# Fitting a nanobody to a bacterial sugar transporter

How does a binder grip a surface where oily and charged groups lie side by side? This site on the PTS system N-acetylmuramic acid-specific EIIBC component of Enterobacteriaceae mixes small and branched hydrophobic residues with arginine, lysine and acidic side chains, spread over helices, loops and a strand. A partner has to cover the nonpolar parts without stranding a charge away from water.

Target sequence, possibly a single domain of the protein: MDKTAALASDILRGIGGEQNILRLENCMTRVRVEVQDDSQLDIPRLKALPGVSGYVKQGEQHQLIVGPGKAAQVVDAMRVQIAAGGVKPDDAMARTKIRGESEV

Starting nanobody: QVQLVESGGGLVQAGGSLRLSCTASGRTSSIYSMAWFRQAPGKEREFLATVFWSDDSTYYMDSVKGRFTISRDKGKNTVYLQMDSLKPEDTAVYYCTALSLDDGIRHYWGQGTQVTVSS

Numbering runs sequentially along each chain, not by an antibody scheme. Structures and binding outcomes here are all computed predictions, not measurements. Every mutation is in the nanobody, and each variant is built on and compared with the current lead, initially the starting design.

## 1. What does Y59H + R106Y do?

Tyr59 in CDR2 rests against the target's Val80, while Arg106 in CDR3 has no lasting contact. The variant is a poorer predicted binder and cannot be placed reliably on the target. Histidine may cover valine less well than tyrosine does, but either mutation could be responsible.

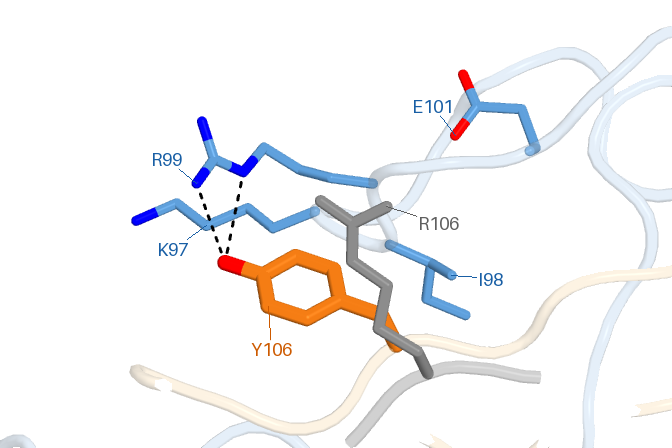
R106Y near target Lys97, Ile98, Arg99 and Glu101, with the old side chain gray, the new one orange and target residues blue. The close-ups each come from a single predicted structure, whose polar contacts are dashed; the text follows the consensus of the predictions, so the two can differ.

## 2. How does L101V fare?

Leu101 in CDR3 only grazes the target's Leu22. With valine there, predicted affinity decreases and the binding arrangement is uncertain. The shorter side chain may fall out of reach, though so light a contact hardly explains the loss.

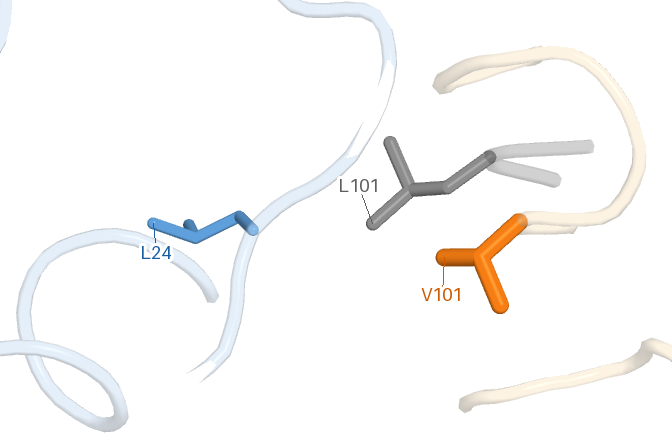
L101V beside target Leu24.

## 3. What happens with S57G + G104E?

Ser57 in CDR2 makes no consistent contact, and Gly104 in CDR3 brushes target Ile21 and Leu22. The pair is predicted to be severely damaging, and no dependable complex emerges. Glutamate may bring unwelcome bulk and charge to a hydrophobic spot, and glycine may loosen CDR2. Their effects cannot be separated.

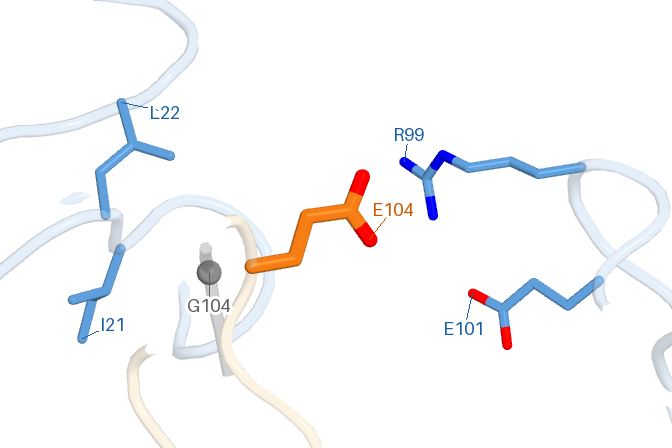
G104E laid onto the earlier design's pose, with target Ile21, Leu22, Arg99 and Glu101.

## 4. What comes of D103G + R106K?

Neither Asp103 nor Arg106, both in CDR3, engages the target steadily. Predicted affinity increases, and this variant becomes the current lead.

Gly103 now lightly meets target Leu22 and Gln36. Lys106 stays unengaged, and framework Trp109 loses its contact with target Pro89. Replacing aspartate with flexible glycine may let the loop settle closer, although this comparison cannot divide the credit.

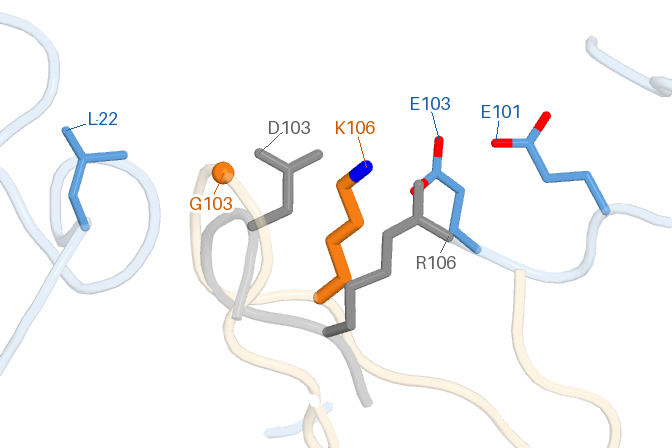
D103G + R106K with target Leu22, Glu101 and Glu103.

## 5. What is the effect of G104M?

Gly104 skims target Ile21, Leu22 and Gln36. Methionine makes a poorer predicted binder, with no trustworthy placement. Since this side chain is uncharged, the trouble may be lack of room, or a backbone bend that glycine adopts most easily.

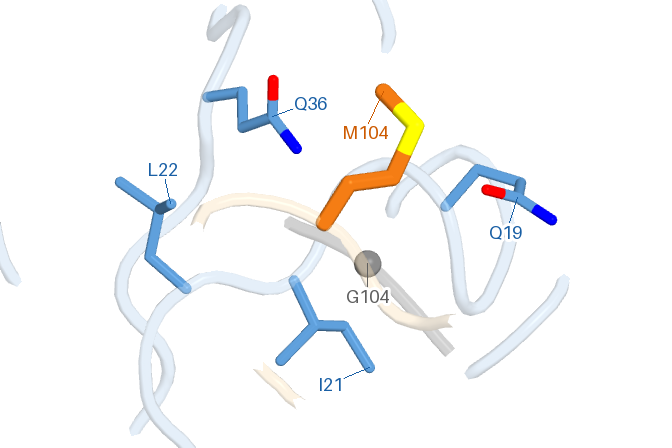
G104M among target Gln19, Ile21, Leu22 and Gln36.

## 6. How does S33V affect binding?

Ser33 in CDR1 makes faint contact with Ala83 on the target's helix. Predicted affinity decreases sharply, and the complex is left undefined. Valine might seem a natural partner for alanine, but its branched shape may crowd the helix or neighboring nanobody residues.

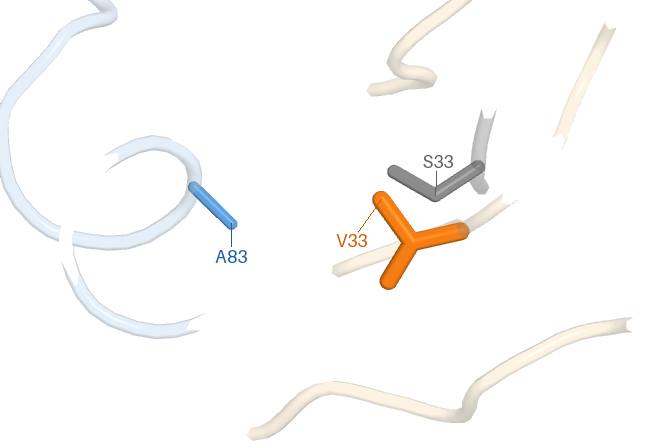
S33V next to target Ala83.

## 7. What does L99Y change?

Leu99 in CDR3 lies against target Ile82 and Ala83. Tyrosine is predicted to be highly damaging, with no credible binding geometry. A large, rigid ring probably cannot fit where the helix comes this close.

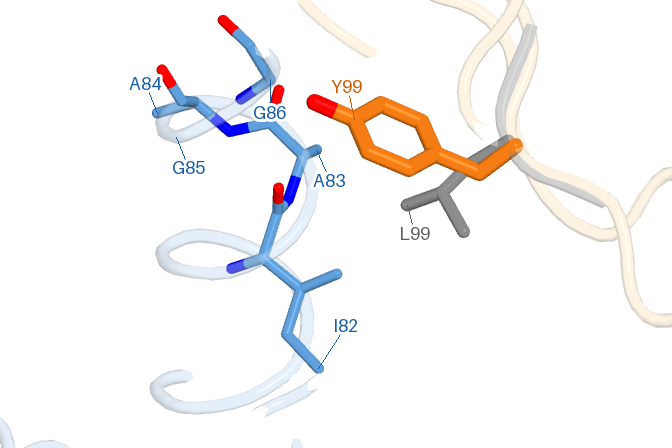
L99Y laid onto the earlier design's pose, with target Ile82, Ala83, Ala84, Gly85 and Gly86.

## 8. How does Y32H compare?

Tyr32 in CDR1 both leans on target Arg79 and hydrogen-bonds to it. The histidine variant is a much poorer predicted binder, and its position on the target is unresolved. A smaller, more polar ring may offer arginine a less suitable surface.

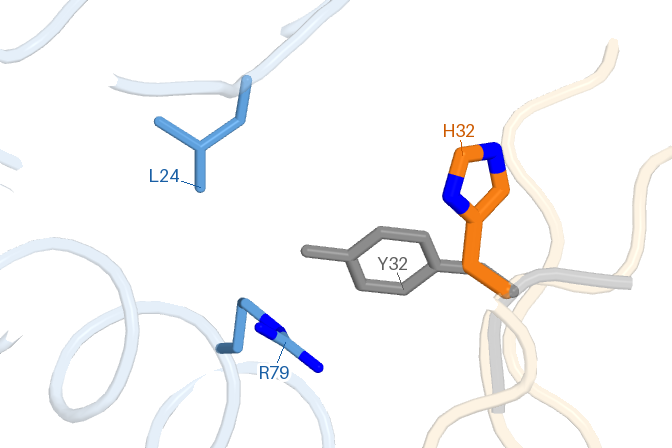
Y32H laid onto the earlier design's pose, with target Leu24 and Arg79.

## 9. What follows from L99V?

The current lead still has Leu99 against target Ile82 and Ala83. Predicted affinity increases greatly, and Val99 is carried forward.

Valine touches those residues only lightly, while framework Phe47 gains contact with target Ala83. Taken with the tyrosine result, this suggests that space is tight and a smaller side chain lets the helix seat better against the nanobody.

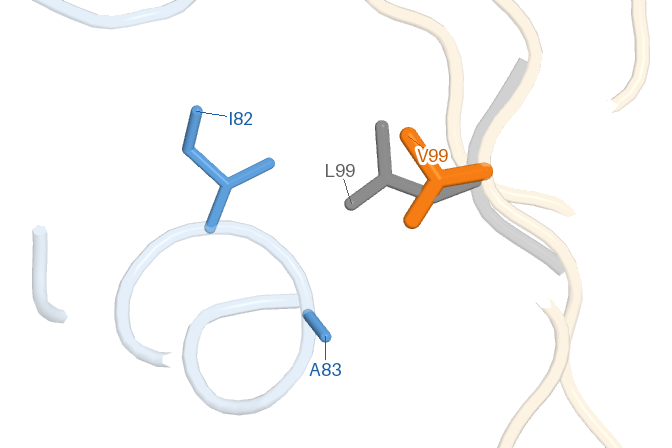
L99V facing target Ile82 and Ala83.

## 10. Where does Y32F + V99L lead?

Tyr32 sits against target Arg79, and Val99 grazes Ile82 and Ala83. The combination is predicted to be damaging, so the current lead stands.

Leu99 presses on Ile82 and Ala83 again, Phe32 has no stable contact, and the nanobody's Ile105 loses target Glu18. Undoing the beneficial L99V is the likely cost, which leaves the effect of phenylalanine open.

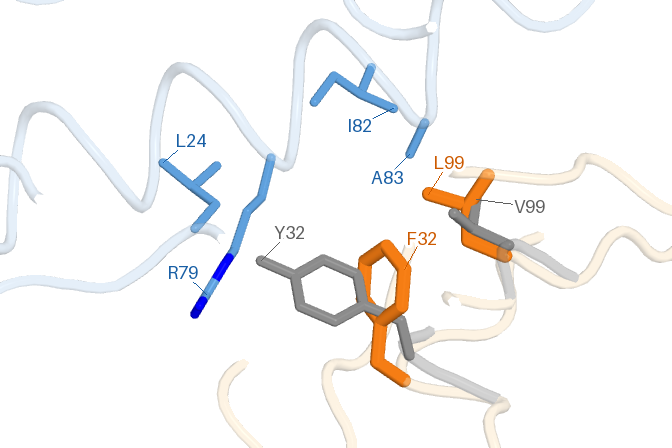
Y32F + V99L with target Leu24, Arg79, Ile82 and Ala83.

## 11. What does T50S do?

Thr50 in CDR2 contacts target Ala83. Serine is predicted to be tolerated, with about the same outcome, and the current lead keeps threonine. Contact with Ala83 becomes lighter, so the missing methyl group apparently contributes little.

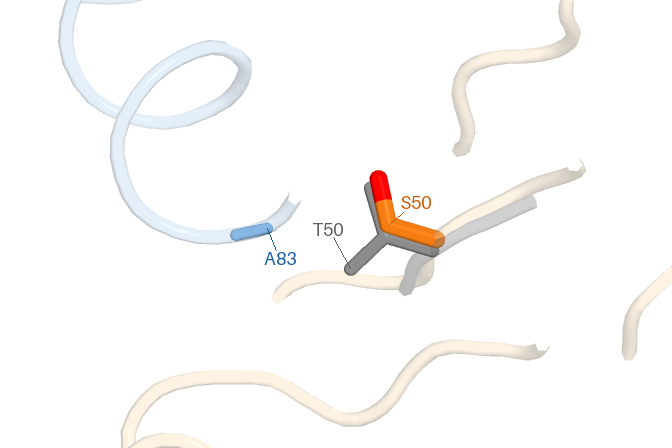
T50S beside target Ala83.

## 12. How does I105L fare?

Ile105 in CDR3 nestles against target Glu18 and Ile82. The leucine variant is a better predicted binder and takes over as the current lead.

Leu105 keeps those contacts and adds a backbone-to-backbone hydrogen bond with target Ile21, although Leu101 loses its packing against target Leu22. Leucine branches farther from the main chain than isoleucine, which may let the backbones approach each other.

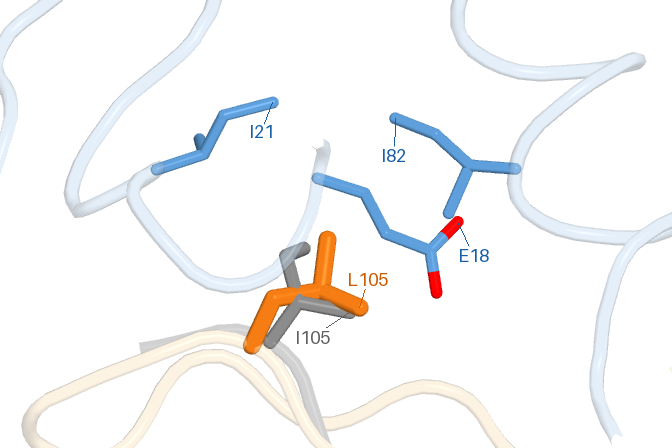
I105L with target Glu18, Ile21 and Ile82.

## 13. What happens with Y32M + G103L?

Tyr32 lies along target Arg79, while Gly103 brushes Leu22 and Gln36. Together the mutations are predicted to be very damaging.

Met32 only skims target Ile82, and Leu103 only skims Gln36. Ser57 loses a hydrogen bond to target Arg79, and Leu105 loses its backbone bond to Ile21. Removing the ring may unsettle the arginine, and replacing glycine may distort CDR3, but neither is tested alone.

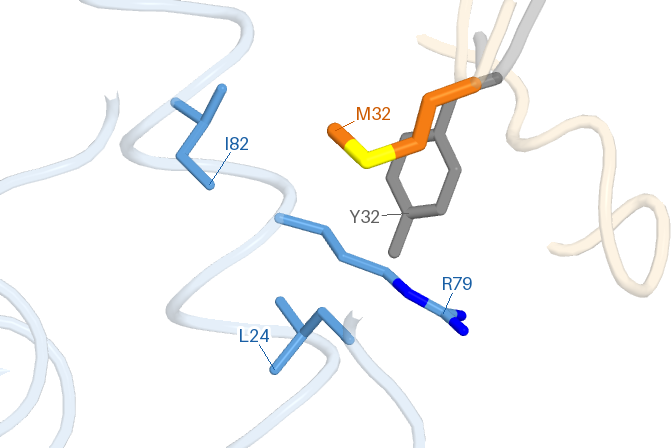
Y32M with target Leu24, Arg79 and Ile82.

## 14. What is the effect of K106R?

Lys106 has no persistent partner on the target. Predicted affinity is essentially unchanged, and lysine stays in the current lead. Arginine finds no partner either. As the two appear interchangeable, D103G probably supplied the gain in variant 4.

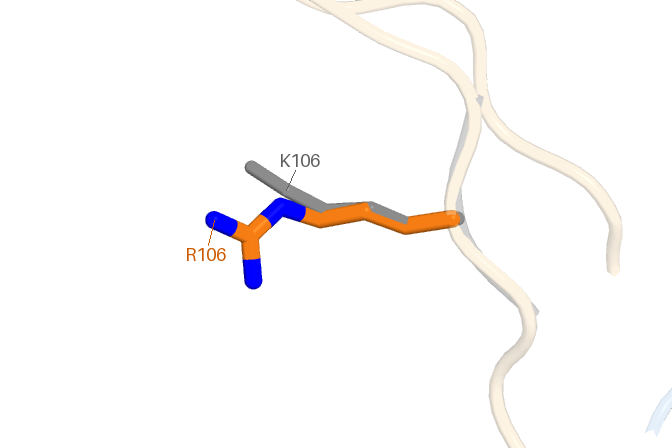
K106R, with no target residue close enough to be drawn.

## 15. What comes of G104D + L105D?

Gly104 lightly meets target Ile21, Leu22 and Gln36. Leu105 fits against Glu18 and Ile82 and bonds to the backbone of Ile21. The result is a far poorer predicted binder with no reliable docking geometry.

The pair fills the glycine position, removes a hydrophobic contact and brings negative charge toward target Glu18. Any of these could contribute.

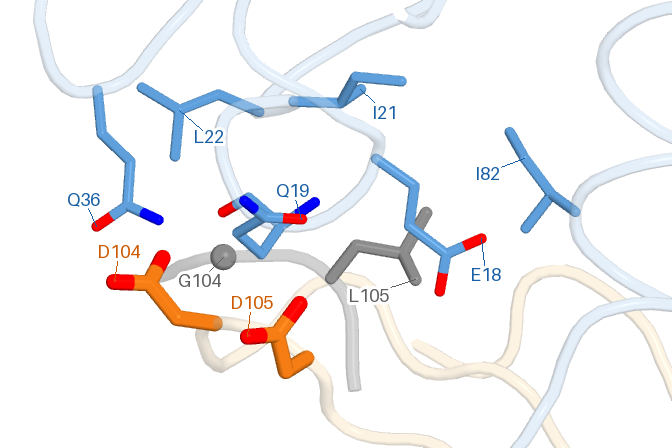
G104D + L105D laid onto the earlier design's pose, with target Glu18, Gln19, Ile21, Leu22, Gln36 and Ile82.

## 16. What does Y32F + S100A change?

Tyr32 rests on target Arg79, and Ser100 in CDR3 makes no regular contact. The pair is predicted to be advantageous and becomes the current lead.

Phe32 reaches both Arg79 and Ile82, while Ala100 remains unengaged. Elsewhere, Phe52 gains target Ala83, Leu101 regains Leu22, and the Gly103 backbone hydrogen-bonds to Gln36. The nanobody's His107 loses packing against Glu18 and Ile82.

The tyrosine hydroxyl seems dispensable in this setting. Phenylalanine may sit better beside Val99 than beside the leucine of variant 10, or alanine may reshape the loop. Neither mutation can be credited alone.

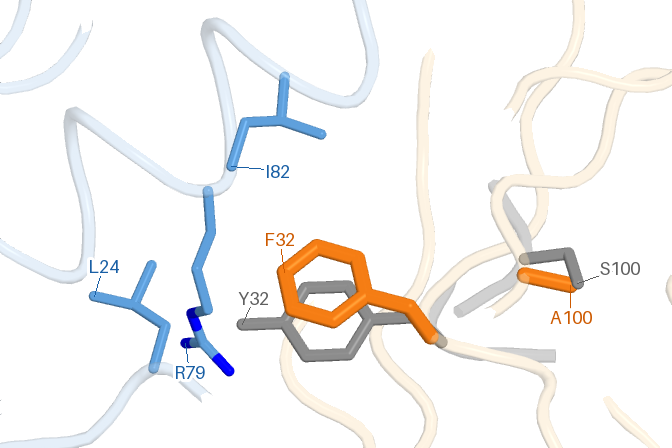
Y32F + S100A with target Leu24, Arg79 and Ile82.

## What does this target want from a binder?

The best design overall is variant 16, carrying Y32F + L99V + S100A + D103G + I105L + R106K. It is a far better predicted binder than the starting nanobody, and its interface is modelled with confidence.

Final sequence: QVQLVESGGGLVQAGGSLRLSCTASGRTSSIFSMAWFRQAPGKEREFLATVFWSDDSTYYMDSVKGRFTISRDKGKNTVYLQMDSLKPEDTAVYYCTAVALDGGLKHYWGQGTQVTVSS

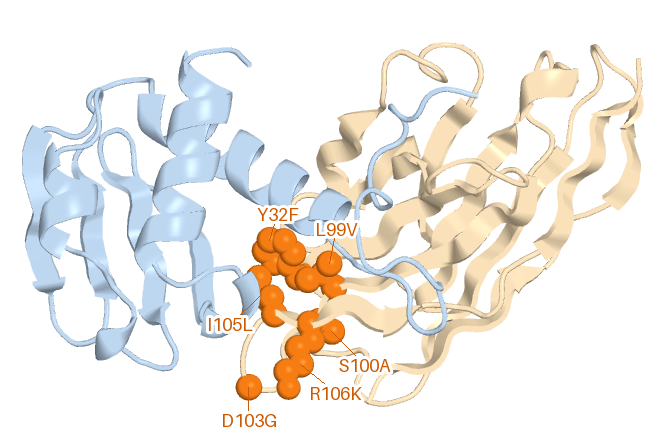
The final complex, with the target pale blue, the nanobody pale orange and side chains that differ from the start as orange spheres.

The predictions favor a close, largely hydrophobic cradle for the target helix from Arg79 to Ala84. The nanobody's Phe32, Phe37, Phe47, Phe52 and Tyr59 supply rings, while Ser33, Thr50 and Val99 stay compact. Position 32 appears to want a six-membered aromatic ring, and position 50 accepts serine.

Target charges find polar partners. Arg79 hydrogen-bonds with the nanobody's Ser54 and Ser57 and forms a salt bridge with Asp55. Target Asp91 pairs with framework Arg45, and target Glu18 hydrogen-bonds with His107. Framework Tyr95 and Trp109 cover the target loop around Lys88. Most of these contacts are not tested by mutation.

In CDR3, the predictions favor leucine at 101, glycine at 103 and 104, and leucine at 105, whose backbone bonds to those of target Glu18 and Ile21. Position 106 takes lysine or arginine equally well. They argue against extra bulk at 33, 99 and 104, against histidine at 32 and, less certainly, against acidic residues from 103 to 105.